# Editing a minibinder against a GatB/YqeY domain protein

The target is a GatB/YqeY domain-containing protein from Tissierellia.

Target sequence: MSLKERLMDDLKTSMKEKQTLRKNTITMLRSRIKQYEVDNRLTADDDLIMQMIQKEIKERNDTLDSLKGTDRAELIKDTEEEISYLSEYLPKQMDDDELNELVSAVVAEVGATSMKDMGAVMKLAKERSESRVDAKRLSEAVKAKLGSLK

Starting binder: MSEEEREKRREKRQNALMEEFFEMQDDAYIEFQKYPKKNKLDKETKEEKLKKFLKIKDKFDEKVLKKLKKVP

A model of the two together, with the target as the first chain:
Amino acid sequence: MSLKERLMDDLKTSMKEKQTLRKNTITMLRSRIKQYEVDNRLTADDDLIMQMIQKEIKERNDTLDSLKGTDRAELIKDTEEEISYLSEYLPKQMDDDELNELVSAVVAEVGATSMKDMGAVMKLAKERSESRVDAKRLSEAVKAKLGSLK
Amino acid sequence: MSEEEREKRREKRQNALMEEFFEMQDDAYIEFQKYPKKNKLDKETKEEKLKKFLKIKDKFDEKVLKKLKKVP
Repeated sequence: MSLKERLMDDLKTSMKEKQTLRKNTITMLRSRIKQYEVDNRLTADDDLIMQMIQKEIKERNDTLDSLKGTDRAELIKDTEEEISYLSEYLPKQMDDDELNELVSAVVAEVGATSMKDMGAVMKLAKERSESRVDAKRLSEAVKAKLGSLK
Repeated sequence: MSEEEREKRREKRQNALMEEFFEMQDDAYIEFQKYPKKNKLDKETKEEKLKKFLKIKDKFDEKVLKKLKKVP
């Protein structure tokens, strides 16, 4: 079952069960996929859709960062819930052990010795992660690893 | 034709109508998202307009769902 088919099935279910936030999150994602397909004259496959989902999650994490220390508790809760729904369509995410193993392997392969190598390490680590870790979490893990090398 | 088969056909028709409705909603959402970009709205104004759009959309969804339940 393709991600497009899963999104449609879940949209029907969320509407029937009155899961309003889930319904609206799926509608937003579907509309952005459709807009991207029109703008680029292509049909999105599952890999592209997963990349688009990761972008949507990143935007919501950025929103959460901007809301830290504010009294916008309802918006924070809704944003966290939206991330939860979007994450259901991604492959099983790496736990900390898998992430540390990935980062260590990439650092060794690149021959990285310091933060000067951050760009090269990030490029290869992102390719090897196969959409199983968000960019912020990966960046923090790479920084920690490179910082520990001295 | 059994009662089970009749209900399965009804459900299939309901699902097909729902899919057509969602395709129209995708297009409506796309057009709505163009308005804040075109008018360079600030963040708080974008949030307010999105809230209003979603409230209207949610009411319309409920009306459609009620009508779909009446499909023979």

All structures and effects here are computed, and none has been confirmed by experiment.

## Q to G at position 25, I to K at position 30

Binder Q25 grazes target T27, while I30 rests against target S31, K34 and Q35. In this candidate, the predicted interaction with the target is greatly weakened. No reliable pose emerges. Glycine may destabilize helix 1, or a charge at 30 may spoil the packing. The starting binder remains the template, the best design so far.

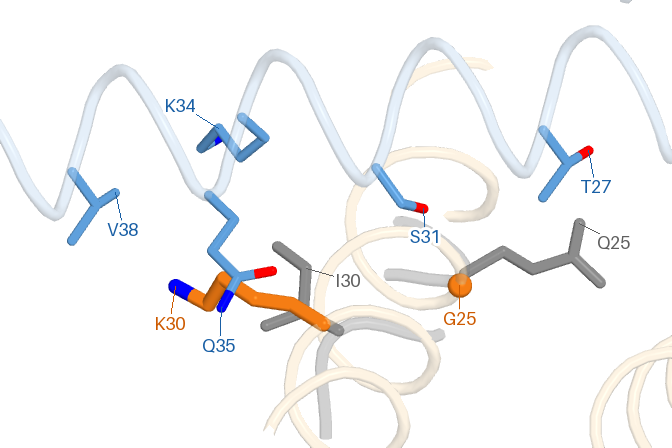
I to K at 30 and Q to G at 25 near target T27, S31 and K34, with old side chains gray, new ones orange and target residues blue. Each close-up shows one of several predicted models, with close polar atoms joined by dashes; some don't hold up in repeat predictions, and the text doesn't count them.

## E to Y at position 47, D to H at position 58

Binder E47 forms a salt bridge with target R72; D58 forms one with target K23 and hydrogen-bonds to N24. Where these edits are made, predicted affinity drops sharply. The binder finds no convincing placement, perhaps because both acidic partners for the target's positive charges are gone.

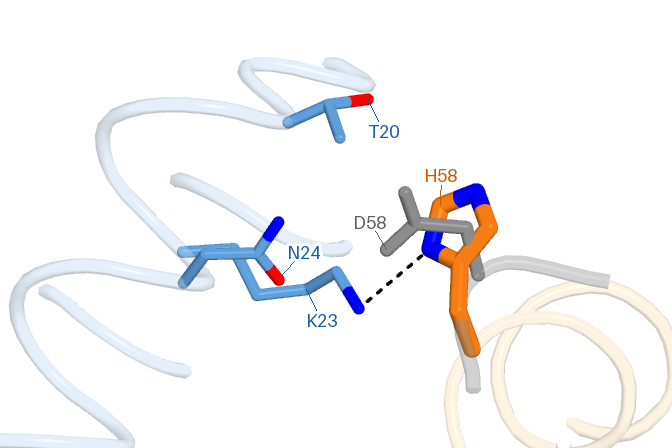
D to H at 58 near target T20, K23 and N24.

## Q to L at position 33, K to W at position 57

Binder Q33 brushes target R32. K57 hydrogen-bonds to target N24 and touches T27, but lies near the like-charged K23. The predicted effect on affinity is beneficial.

The pose shifts: L33 packs against target Q35, binder I30 reaches target V38, and binder L50 meets target M28, while binder E23 loses its salt bridges. W57 holds no steady contact. Added nonpolar packing or relief of charge repulsion could explain the gain. This candidate becomes the template.

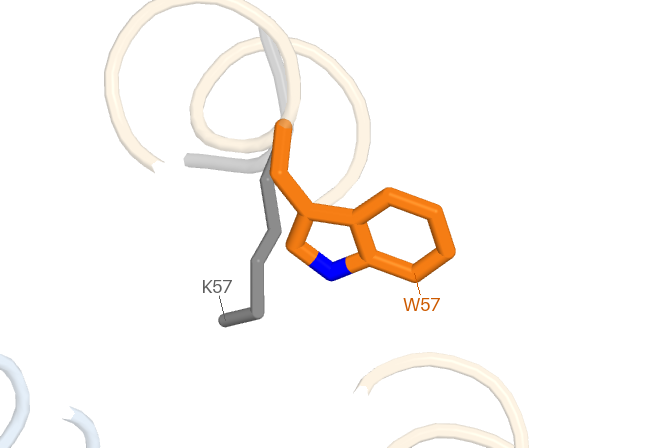
K to W at 57, with the old binder laid onto the new pose and no target residue close enough to draw.

## Q to Y at position 14, F to V at position 22

Binder Q14 skims target K16, and F22 nestles among target M8, L11, K12 and M15. Engineered into the template, these edits greatly loosen predicted binding. No dependable pose remains. Valine probably cannot fill the ring's place on this largely hydrophobic patch, though Y14 may contribute.

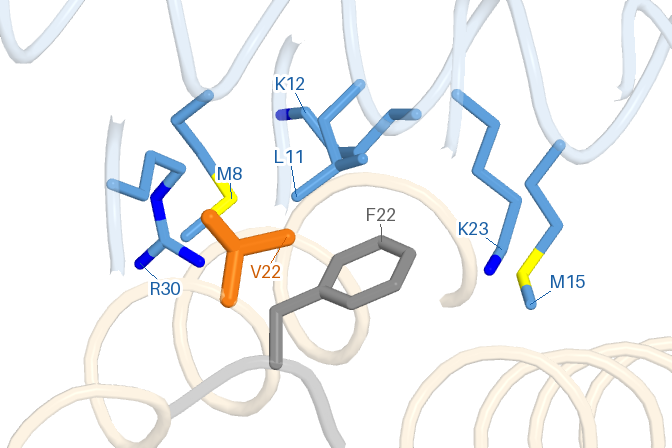
F to V at 22, laid onto the template's pose, near target M8, L11 and M15.

## E to R at position 19, I to E at position 30, D to N at position 58

Binder E19 touches target M8 and pairs with K12, near the like-charged D9. I30 packs against target K34 and V38; D58 now has no steady partner. In this variant, the modelled interaction is much weaker.

R19 bridges to target E5 but faces the positive K12. E30 keeps only target V38, and N58 hydrogen-bonds to target K23. The new polar links apparently cannot offset the charge reversal and lost packing.

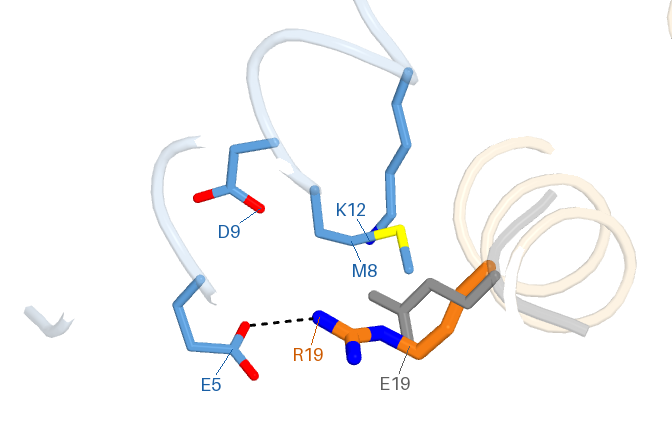
E to R at 19 near target E5, M8, D9 and K12.

## N to W at position 15, F to W at position 22, K to Y at position 46

Binder N15 leans on target K12, F22 covers the patch around target M8 and M15, and K46 grazes target R32 and Q35. With these edits, predicted affinity falls steeply. No trustworthy pose appears. Tryptophan may be too bulky at 22, but any of the new rings could be responsible.

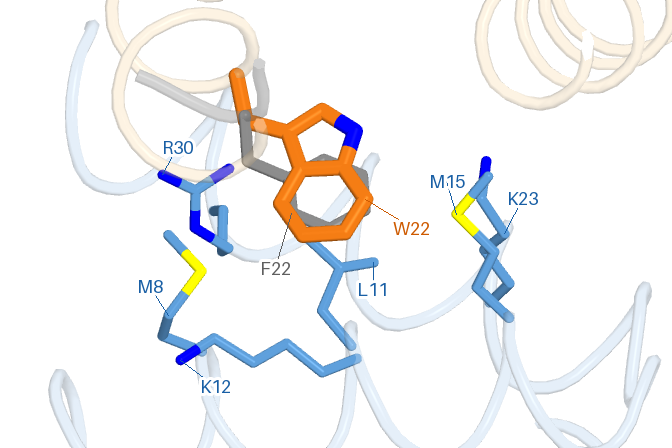
F to W at 22 near target M8, L11 and M15.

## Q to I at position 14, Y to L at position 29

Binder Q14 skims target K16, and Y29 lies against target S31. The expected effect on affinity is strongly detrimental.

I14 has no lasting contact. L29 still touches target S31, but binder I30, L33 and L50 each lose packing. The tyrosine ring may help seat these neighbors.

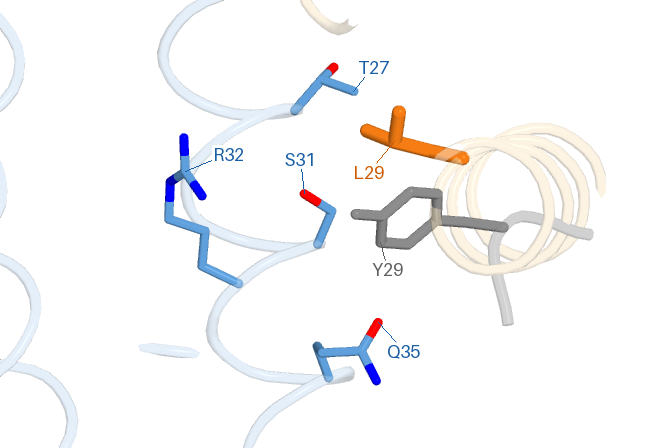
Y to L at 29 near target T27, S31, R32 and Q35.

## E to G at position 19, Y to L at position 29

Binder E19 contacts target M8 and K12, and Y29 contacts target S31. Built into the template, this pair loosens predicted binding considerably.

G19 scarcely reaches the target and cannot form the salt bridge. L29 keeps target S31, but binder L50 again loses it. Either loss could matter, as could glycine's flexibility within a helix.

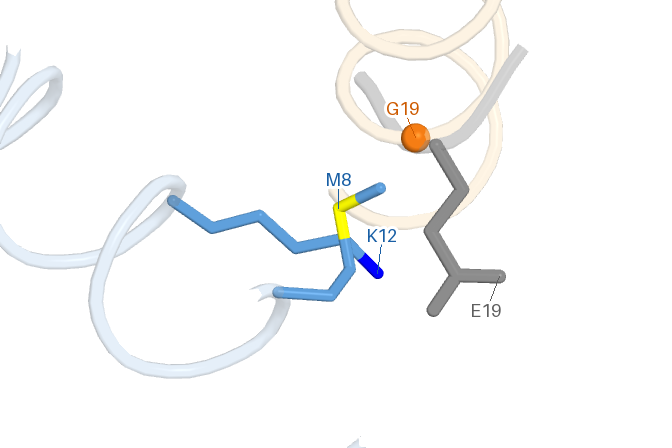
E to G at 19 near target M8 and K12.

## E to D at position 19, L to K at position 54

Binder E19 spans target M8 and K12, while L54 packs against target T27. In this candidate, the computed interaction is greatly weakened.

The shorter D19 keeps the bridge to target K12 but misses M8, and K54 has no steady partner. Position 19 may need length as well as charge, although the lost leucine could equally explain the drop.

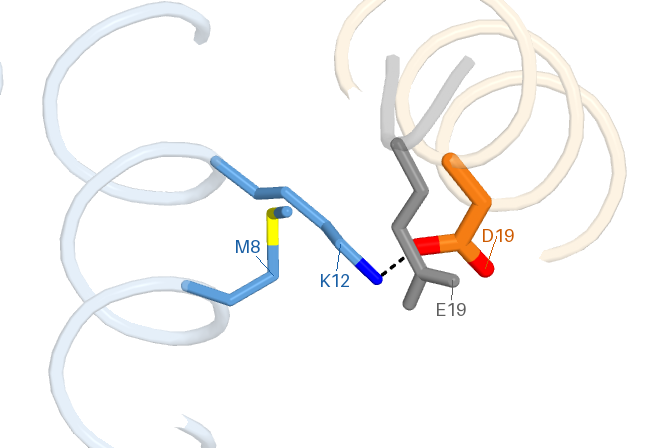
E to D at 19 near target M8 and K12.

## N to A at position 15, M to F at position 18, Y to P at position 29

Binder N15 touches target K12, M18 lies across target K12, M15 and K16, and Y29 meets target S31. Where these edits are made, predicted affinity plunges. The complex has no reliable pose. Proline likely disrupts helix 1, which obscures the effects of the other edits.

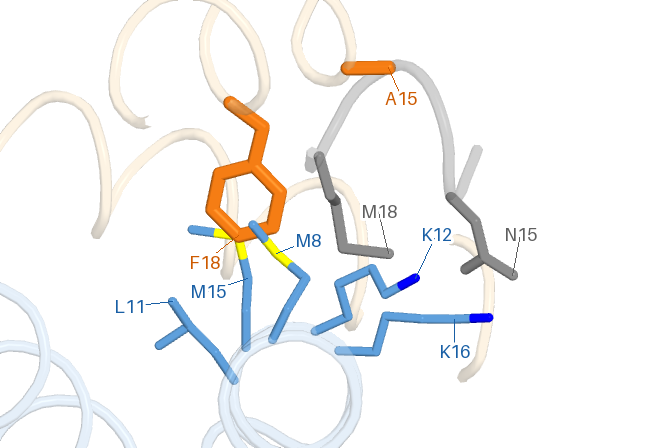
M to F at 18 and N to A at 15, laid onto the template's pose, near target K12, M15 and K16.

## D to E at position 26, E to K at position 62, L to Q at position 65

Binder D26 pairs with target R30, E62 has no steady partner, and L65 touches target M15. Essentially no effect on affinity is expected.

E26 keeps the salt bridge and adds packing against target R30 and K34. K62 stays free, and Q65 still touches target M15. Preserving these interactions plausibly explains the tolerance. The template is unchanged.

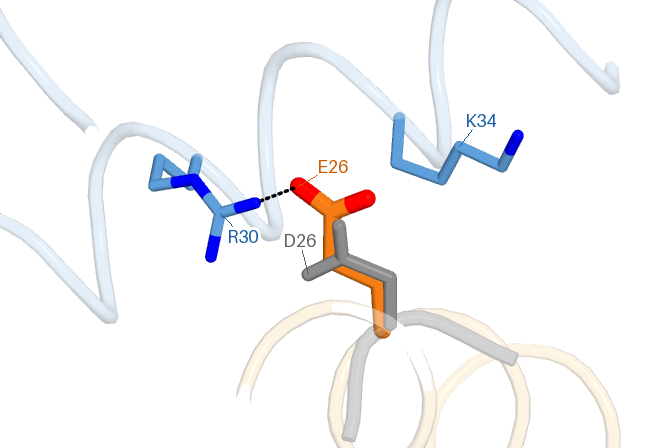
D to E at 26 near target R30 and K34.

## N to G at position 15, F to L at position 22

Binder N15 rests on target K12, and F22 on target M8, L11, K12 and M15. Introduced into the template, these edits markedly loosen predicted binding.

G15 only grazes target K12. L22 keeps the ring's partners, but the pose shifts and binder I30, L33 and L50 lose packing. Phenylalanine's shape may set the binder's position, though glycine could also unsettle the helix.

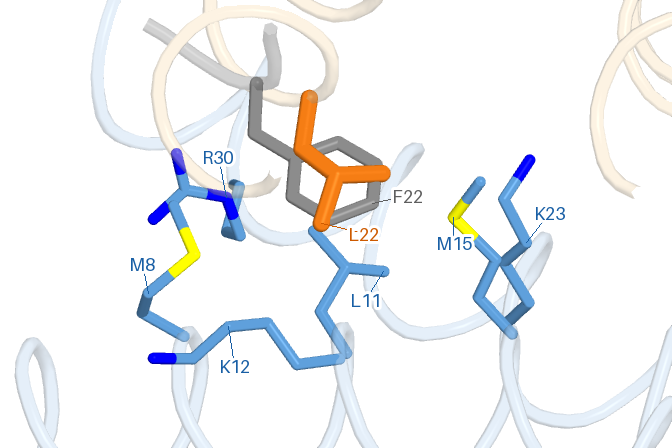
F to L at 22 near target M8, L11 and M15.

## R to I at position 13, L to Q at position 65, K to L at position 67

Binder R13 and K67 make no steady target contact, and L65 touches target M15. In this variant, the predicted interaction is strengthened.

I13 and L67 remain unengaged, while Q65 keeps target M15. Binder F22 gains target K23 and binder I30 regains target Q35, but binder E47 loses its bridge to target R32. The contacts do not clearly explain the gain; shedding positive charge may suit this lysine-rich surface. This candidate becomes the template.

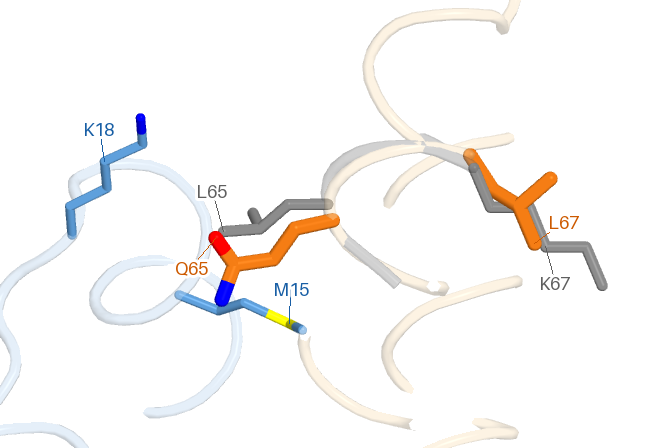
L to Q at 65 and K to L at 67 near target M15 and K18.

## D to E at position 26, E to K at position 44, V to L at position 64

Binder D26 bridges to target R30, E44 sits in a loop without a steady partner, and V64 touches target M15. With these edits, predicted affinity slips.

E26 keeps target R30 and adds a backbone hydrogen bond with S31; K44 stays free and L64 retains target M15. The pose shifts, however, and binder I30 and L33 lose packing, which may outweigh the additions.

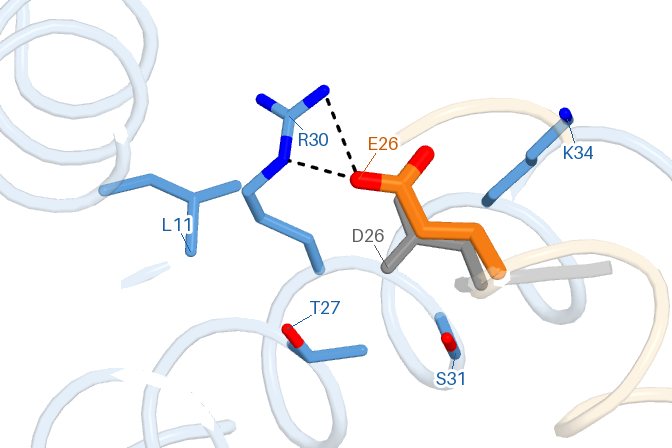
D to E at 26 near target R30, S31 and K34, with the old binder laid onto the new pose.

## D to E at position 26, V to L at position 64

Binder D26 again starts paired with target R30, and V64 against target M15. The predicted effect on affinity is detrimental.

E26 bridges to both target R30 and K34, and L64 keeps M15, yet binder I30 loses target V38 and binder L54 loses target T27. The decline therefore does not require the edit at 44. Since E26 was tolerated in an earlier combination, the bulkier L64 is the likelier cause, though it is never tested alone.

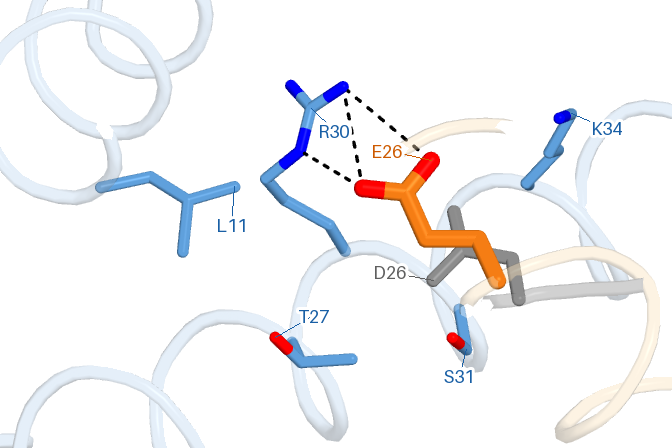
D to E at 26 near target R30 and K34, with the old binder laid onto the new pose.

## K to Q at position 46, L to M at position 68

Binder K46 packs against target R32, and L68 brushes target M15. Engineered into the template, these edits greatly loosen predicted binding.

Q46 gives up target R32 and only grazes Q35, while M68 packs against target M15. Binder F22 and I30 lose their recently gained contacts. These modest changes do not readily explain so large a drop.

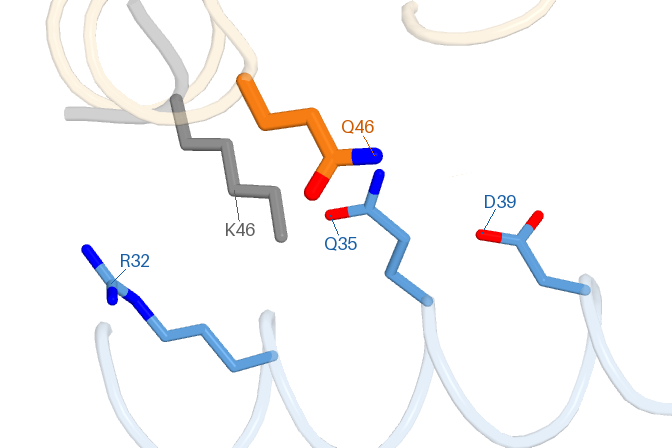
K to Q at 46 near target R32, Q35 and D39.

## F to K at position 22, Y to L at position 29, L to K at position 54

Binder F22 covers target M8, L11, K12, M15 and K23; Y29 touches target S31, and L54 target T27. In this candidate, the modelled interaction is severely weakened. No credible pose forms. Lysines probably make poor substitutes for hydrophobic packing on an already positive surface.

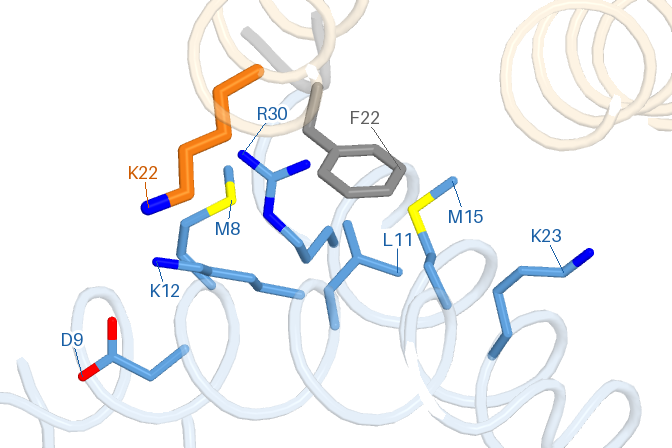
F to K at 22 near target M8, L11, K12, M15 and K23.

## F to L at position 21, Q to H at position 25, D to P at position 61

Binder F21 packs against target M15, Q25 grazes target T27, and D61 pairs with target K23. Where these edits are made, predicted affinity falls sharply. The pose becomes unreliable. Proline removes a salt bridge and may kink helix 2, though the other edits could share the blame.

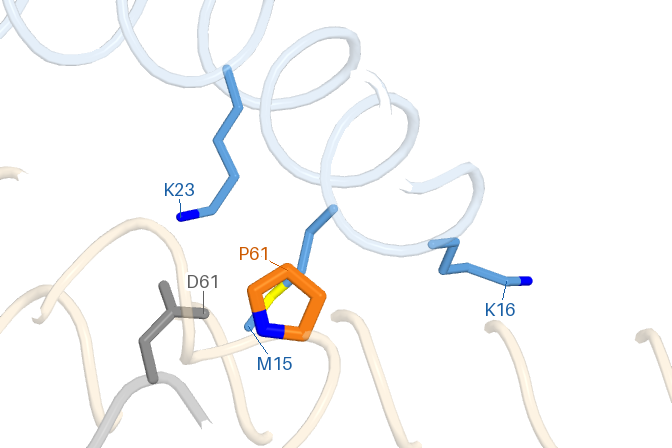
D to P at 61, laid onto the template's pose, near target M15, K16 and K23.

## The final design

The best design carries Q to L at position 33 and K to W at position 57, followed by R to I at position 13, L to Q at position 65 and K to L at position 67. It has a confidently modelled interface and is predicted to bind far better than the starting binder.

Final binder: MSEEEREKRREKIQNALMEEFFEMQDDAYIEFLKYPKKNKLDKETKEEKLKKFLKIWDKFDEKVQKLLKKVP

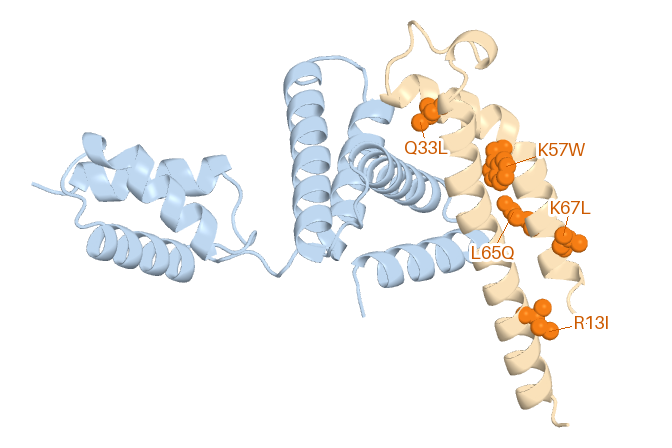
The final complex, with the target pale blue, the binder pale orange and side chains that differ from the start as orange spheres.

## What this target wants from a binder

The predictions favor hydrophobic cover around target M8, L11 and M15, supplied by binder M18, F21, F22 and V64. Every candidate replacing F22 fares much worse, whether the substitute is smaller, larger or charged. Further along, they favor binder Y29 against target S31, and aliphatic side chains at 30, 33, 50 and 54 against target T27, M28, K34, Q35 and V38. Binder K46 adds packing against target R32.

Around this packing, they favor acids facing the target's positive residues: binder E19 with target K12, D26 with R30, D27 with K34 and D61 with K23. Binder position 65 accepts leucine or glutamine.

The predictions disfavor glycine or proline in the helices, charges at 22, 30 or 54, and extra salt bridges gained at the expense of packing. Because every candidate combines edits, each single-position preference remains an inference.